A surface crowded with carboxylates is awkward to bind, because each one a binder covers gives up water and needs a partner in return. This site, on a PepSY domain-containing protein from Bdellovibrionota, consists of glutamate-rich strands and their adjoining loops, interspersed with lysines and a few nonpolar side chains.

Target: MKKVIIGSLLFASSLALAAKSADMASKFVPNSKVVHETSKEVKMQTDHGSLIDIEFGMDGAFNEASGTNVDKDVFNPPDKMLTLKDAVAAAKKAGKNPVGKWSLEKGTLTGWAYEFQGFENGKEMEYVIDAKSGELKKAKKD

Starting nanobody: DVQLQASGGGSVQAGGSLRLSCVASQNLSSTWRIGWYRQVPGSQRERVALISILGTYYAGSVEGRFTISRDNAKNSIYLQMNNLKPEDSAVYYCRARKSGDYWGQGTQVTVSS

The predicted pose of the binder on its target:
Amino acid sequence: MKKVIIGSLLFASSLALAAKSADMASKFVPNSKVVHETSKEVKMQTDHGSLIDIEFGMDGAFNEASGTNVDKDVFNPPDKMLTLKDAVAAAKKAGKNPVGKWSLEKGTLTGWAYEFQGFENGKEMEYVIDAKSGELKKAKKD
Amino acid sequence: DVQLQASGGGSVQAGGSLRLSCVASQNLSSTWRIGWYRQVPGSQRERVALISILGTYYAGSVEGRFTISRDNAKNSIYLQMNNLKPEDSAVYYCRARKSGDYWGQGTQVTVSS
């Protein structure tokens, strides 16, 4: 006779998903600690004091990451995407110099891409680097 | 700092439509990452829709039914919600990110069968 323990299974599944998300996030961001975790969102504090935010979908798949210190942050995404370091190097090869904030997410226009902030001639710029090829897809003045 | 004011929630029967609005206290240029999230009490917050210079994103449960848009001249973002289902009942929050990370106050959407 199967007992009605659906509530316990849902609770355990939610905790298991949060732990899985935190484990994945810890692999993406070495030398860091988890400072907030749910099944959908993990915040990692880096050894240099910045935060990297990682969001997950309903199935536990990686959806998005963002950080604030492109020069010191380390991020190693899944699915053979470029690391943050390699994406920054790709931007520099295209003549763009990322500063400060960065993000990695997927959009209908670009696929998976890094977004970087930059400055040119005193103007704020946004750079879009393809997360798999390193191609500069956009350089847009704010 | 950016203040976001969400509105447009309410009660509707299944199959109905609602349009959520979120007005920002300052210019939200096209480089802002703007989204809608929802939360049912006792559950975790879920990303519903995002618009940015990368294009759009929709959660699979709302794709084809919901449309995110923005009007930069009015500092506003919108979520058009069509063919609403009871499962869409939640508090909806707008979020805008660029130099900072800002959340609006929630607006309740209730869909009755």

Every structure and every effect described here is computed rather than measured. Numbering is sequential along each chain, not by an antibody scheme. All replacements are in the binder, and each mutant is compared with the working design, the best so far.

R97->G removes a CDR3 side chain that forms salt bridges with target E55 and E64. The mutant is dropped, as it is predicted to bind far worse. Glycine makes no steady contact, while binder Y37 loses its hydrogen bond to target E55 and binder R33 lets go of target E115. Lost charge pairing and a looser loop are the likely causes.

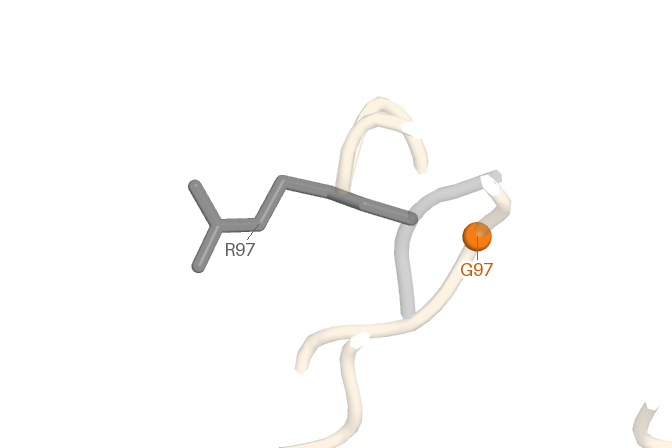
R97->G with the old binder laid onto the new pose and no target residue drawn; close-ups show old side chains in gray, new ones in orange and target residues in blue. The close-ups each come from a single predicted structure, whose polar contacts are dashed; only those that persist from model to model count as bonds in the text.

L50->F/T56->D alters CDR2, where L50 grazes target E105 and T56 hydrogen-bonds through its backbone to target T108. With both introduced, predicted affinity falls sharply. No reliable pose emerges, so contacts cannot show whether the ring or the added negative charge is responsible.

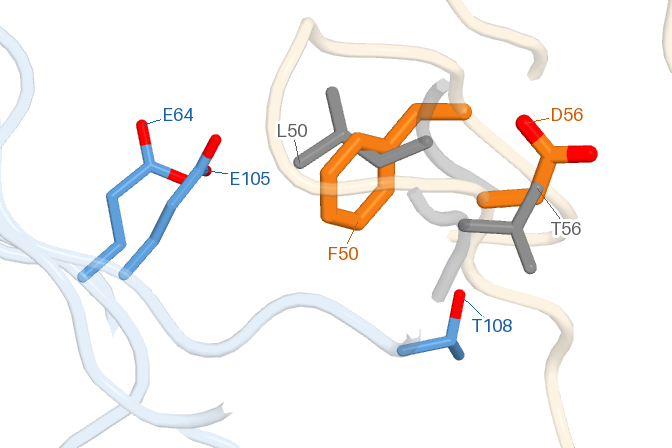
L50->F/T56->D with target E64, E105 and T108.

L54->N replaces a CDR2 leucine lying against target E105, T110, A113, E115 and V128. The replacement reduces modelled affinity. Asparagine keeps the backbone bonds to target T108 and L109 and adds hydrogen bonds to E105 and T110, but no longer rests against A113, E115 or V128. The polar bonds apparently fail to repay the lost packing.

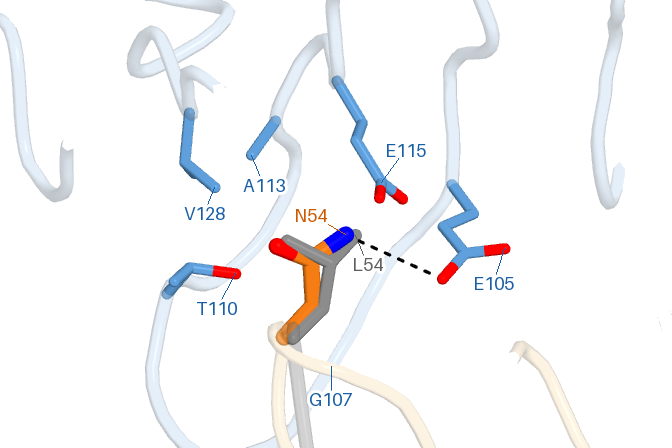
L54->N among target E105, T110, A113, E115 and V128.

S30->D/L54->V changes that leucine together with a CDR1 serine that hydrogen-bonds to target K140. The binder is expected to gain affinity, and this becomes the working design. D30 forms a salt bridge with target K140. V54 sits against target E105, G107, T110 and E115 and extends the backbone pairing to T110. Either the charge pair or a closer fit to the target loop could explain the gain.

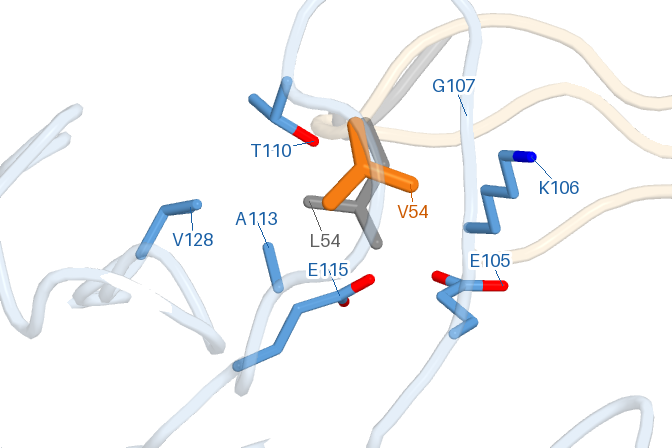
L54->V beside target E105, G107, T110 and E115.

T31->R/V54->L restores the leucine and replaces a CDR1 threonine that touches target E126 and hydrogen-bonds to D142. By the model's reckoning, this is a far weaker binder than the working design. R31 bridges to target E124 and D142. Leucine regains target A113 and V128 but keeps backbone pairing only with L109, suggesting that its length disturbs the loop contact.

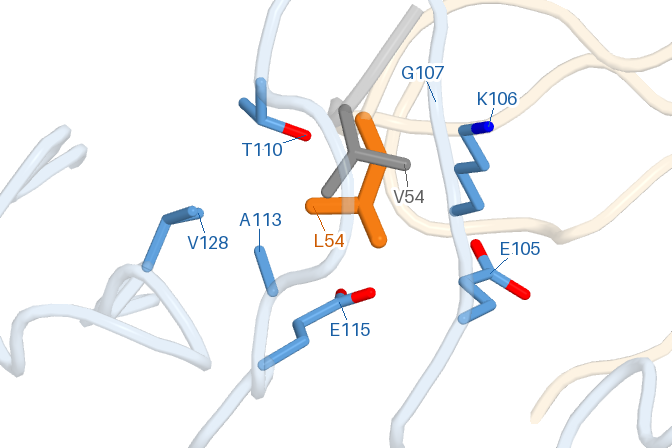
V54->L with target E105, T110, A113 and V128.

T31->R alone changes the same neighbor of target E126 and D142, leaving binder V54 in place. It is predicted to bind worse and is dropped. Salt bridges to target E124 and D142 form again, but may not repay the cost of ordering and desolvating a long side chain. The loss is milder than in the double mutant, which favors valine over leucine at binder position 54.

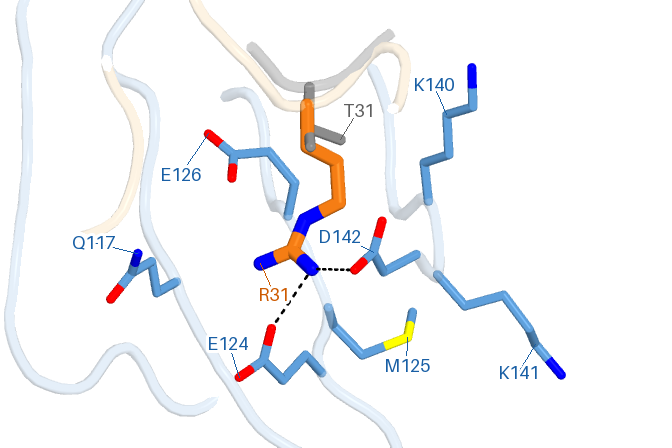
T31->R near target E124, E126 and D142.

S29->N/L50->I replaces a CDR1 serine hydrogen-bonded to target D142 and the leucine that brushes target E64 and E105. With these in place, computed affinity falls. N29 hardly reaches D142, and I50 only skims E105. Binder R97 also loses its bridge to target E55, and binder V54 a bond to target T110. These disturbances may explain the loss, though neither replacement is isolated.

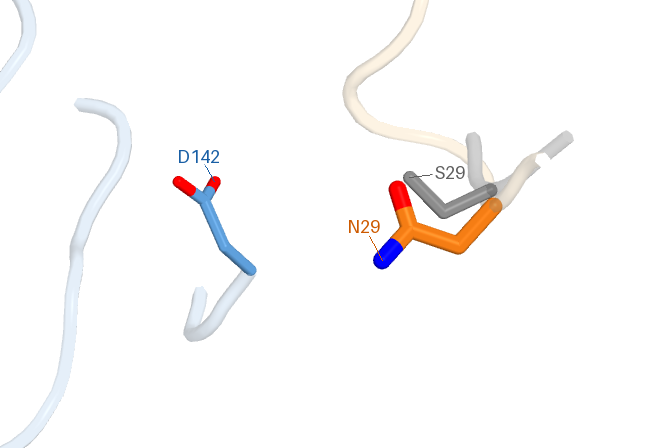
S29->N beside target D142.

T31->R/R97->H changes the threonine next to target E126 and D142 and the arginine bridging target E55 and E64. The pair greatly reduces predicted affinity, and the binder's placement becomes uncertain. R31 is already unfavorable alone, and a shorter, mostly neutral histidine is probably a poor partner for the glutamates.

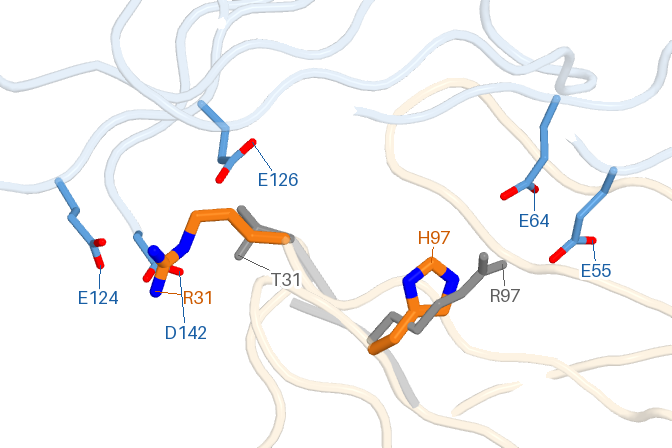
T31->R/R97->H laid onto the earlier design's pose, with target E55, E64, E124, E126 and D142.

I53->M/G55->Y alters the CDR2 tip, where I53 rests on target E115, V128, K138 and K140, and G55 lightly meets target G107, T108 and L109. A large loss of affinity is expected. There is no dependable pose to interpret, although a tyrosine in place of glycine could plausibly strain or crowd the turn.

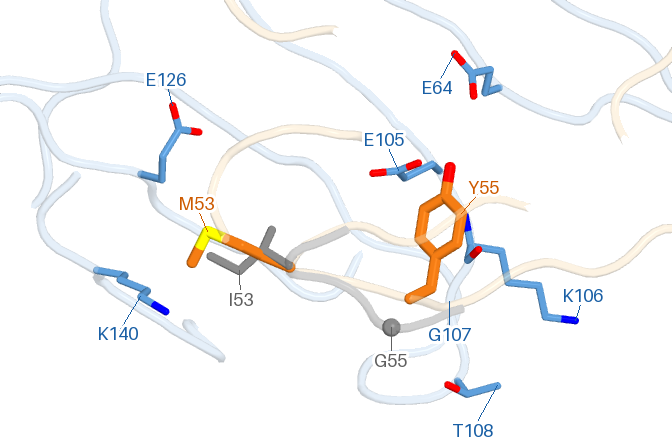
I53->M/G55->Y laid onto the earlier design's pose, with target G107, T108, E126 and K140.

Y57->N replaces a CDR2 ring in only glancing contact with target N63 and K106. The model rates this a stronger binder, and it becomes the working design. N57 hydrogen-bonds to the backbone of target K106, although binder V54 loses a bond to target T110. A small amide with a defined partner seems more useful here than a loosely engaged ring.

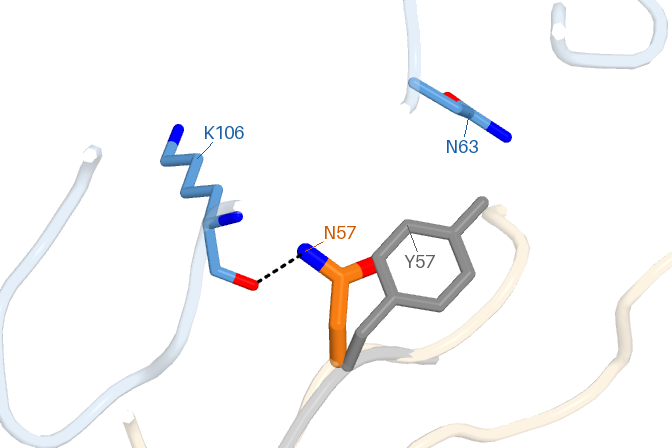
Y57->N with target N63 and K106.

L50->F/R97->I changes the leucine bordering target E64 and E105 and the arginine paired with target E55 and E64. This mutant is set aside, with far worse predicted binding. F50 settles against target E105, but I97 finds no lasting partner. The lost salt bridges are the likely cause, as with glycine, though the phenylalanine may contribute.

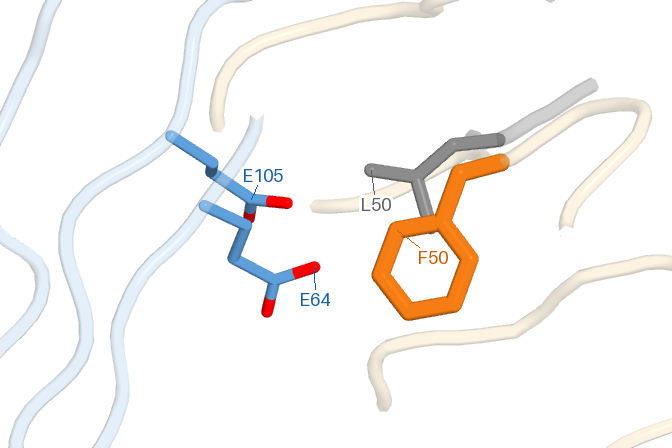
L50->F beside target E64 and E105.

T56->L replaces a threonine that now bonds to target T108 through both backbone and side chain. Predicted affinity holds about steady, and the working design keeps threonine. Leucine preserves the backbone bonds, so the hydroxyl appears dispensable.

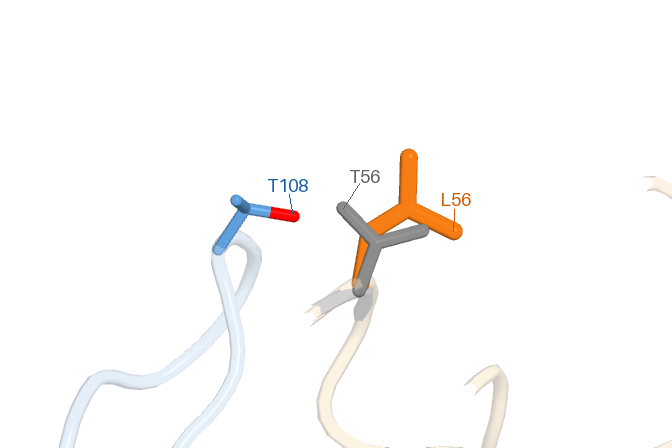
T56->L beside target T108.

T56->L/K98->I repeats that change beside target T108 and removes a CDR3 lysine salt-bridged to target D142. The combination sharply reduces modelled affinity and yields no trustworthy pose. Since T56->L is neutral alone, suspicion falls on K98->I and the loss of its charge.

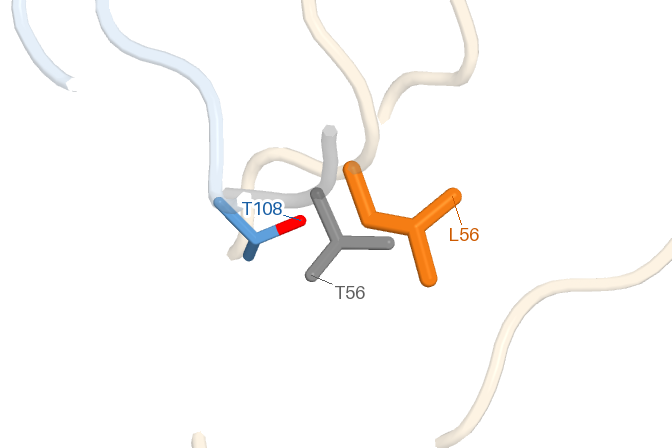
T56->L, from the double mutant, with target T108.

S52->E/K98->S replaces a CDR2 serine hydrogen-bonded to target E105, along with the lysine paired with target D142. The binder is expected to lose much affinity, and the model cannot place it with confidence. Both replacements make it more negative against an acidic surface, so repulsion is plausible, but their shares are unknown.

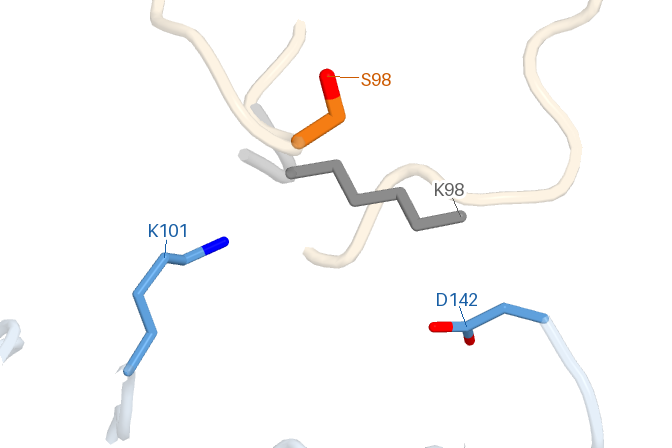
K98->S laid onto the earlier design's pose, with target K101 and D142.

D30->Y/V54->Y replaces the aspartate bridging target K140 and the valine nestled against target E105, G107, T110 and E115. The prediction is a far weaker binder, with no settled geometry. Tyrosine cannot supply the salt bridge at binder position 30 and may be too bulky at 54.

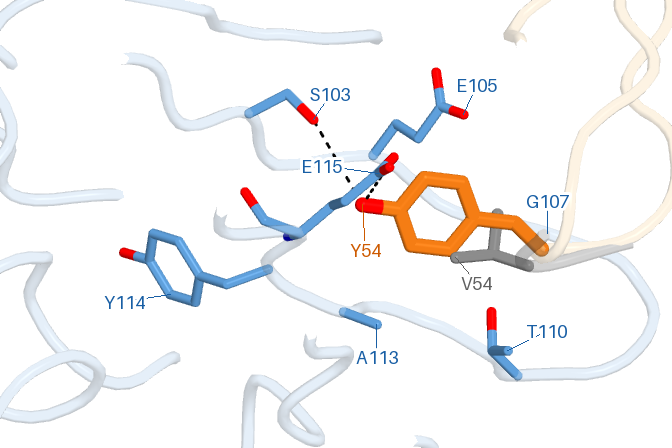
V54->Y among target E105, G107, T110, A113 and E115.

S52->A/V54->T changes that valine and the serine bonded to target E105. This mutant is predicted to bind better and is kept as the working design. A52 makes only faint contact, while T54 takes over the hydrogen bond to target E105 and retains backbone pairing with T108, L109 and T110. Binder L50 also closes against target E105. Threonine plausibly helps by adding a hydroxyl within valine's shape, but the gain belongs to the pair.

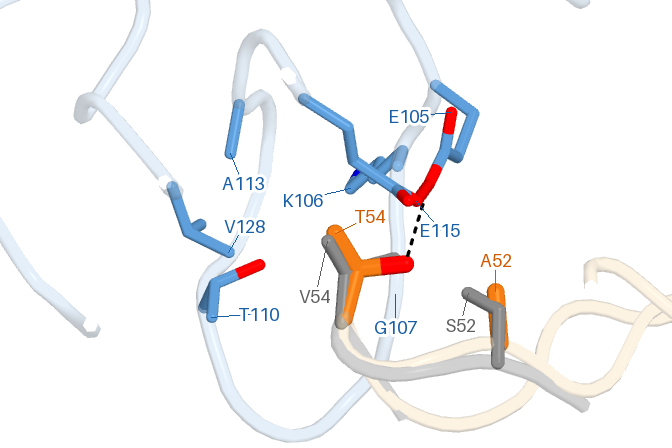
S52->A/V54->T with target E105, G107, T110 and E115.

L50->R replaces the leucine now resting on target E105. With arginine there, computed affinity falls steeply. R50 forms salt bridges with target E64 and E105 and bonds to the backbone of K106, while binder R33 loses its packing against target S103. These contacts do not explain so large a loss, though R50 may compete with R33 for the same glutamates.

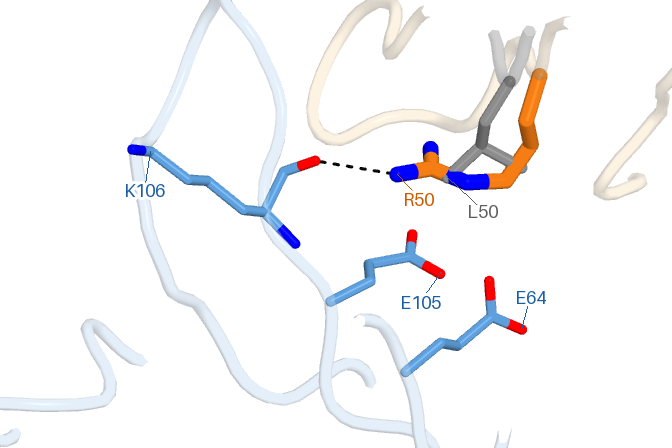
L50->R with target E64, E105 and K106.

The best design overall carries S30->D/S52->A/L54->T/Y57->N. Its interface is modelled with confidence, and it is predicted to bind far better than the starting nanobody.

Final design: DVQLQASGGGSVQAGGSLRLSCVASQNLSDTWRIGWYRQVPGSQRERVALIAITGTNYAGSVEGRFTISRDNAKNSIYLQMNNLKPEDSAVYYCRARKSGDYWGQGTQVTVSS

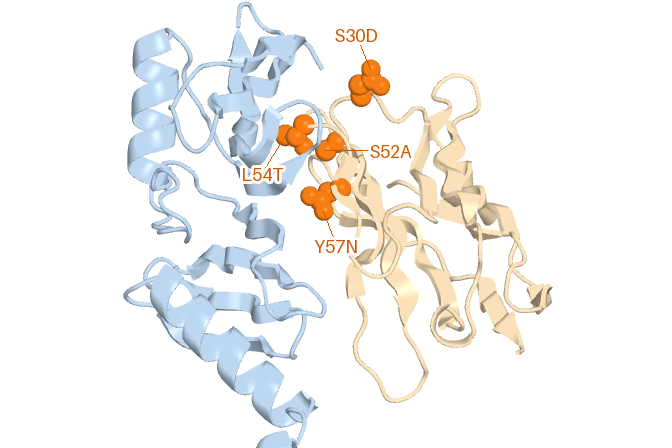
The final complex, with the target in pale blue, the binder in pale orange and the side chains that differ from the start as orange spheres.

The predictions favor keeping the binder's existing positive charges opposite the target's acids: R33 with E64 and E105, R47 with E64, R95 with E55, R97 with E55 and E64, and K98 with D142. Of these, only R97 and K98 are varied, and every mutant lacking either fares far worse. Extra arginines at binder positions 31 and 50 are disfavored even though they form salt bridges, so threonine and leucine are preferred there. An acid suits binder position 30, where it faces target K140.

In CDR2, the predictions favor backbone pairing with target T108 to T110, supported by a compact, beta-branched side chain at binder position 54, best of all threonine combined with alanine at 52. Binder I53 supplies nonpolar packing, asparagine at 57 reaches the target backbone, and position 56 accepts threonine or leucine. New aromatic bulk at binder positions 50, 54 and 55 is best avoided, although that evidence comes only from double mutants.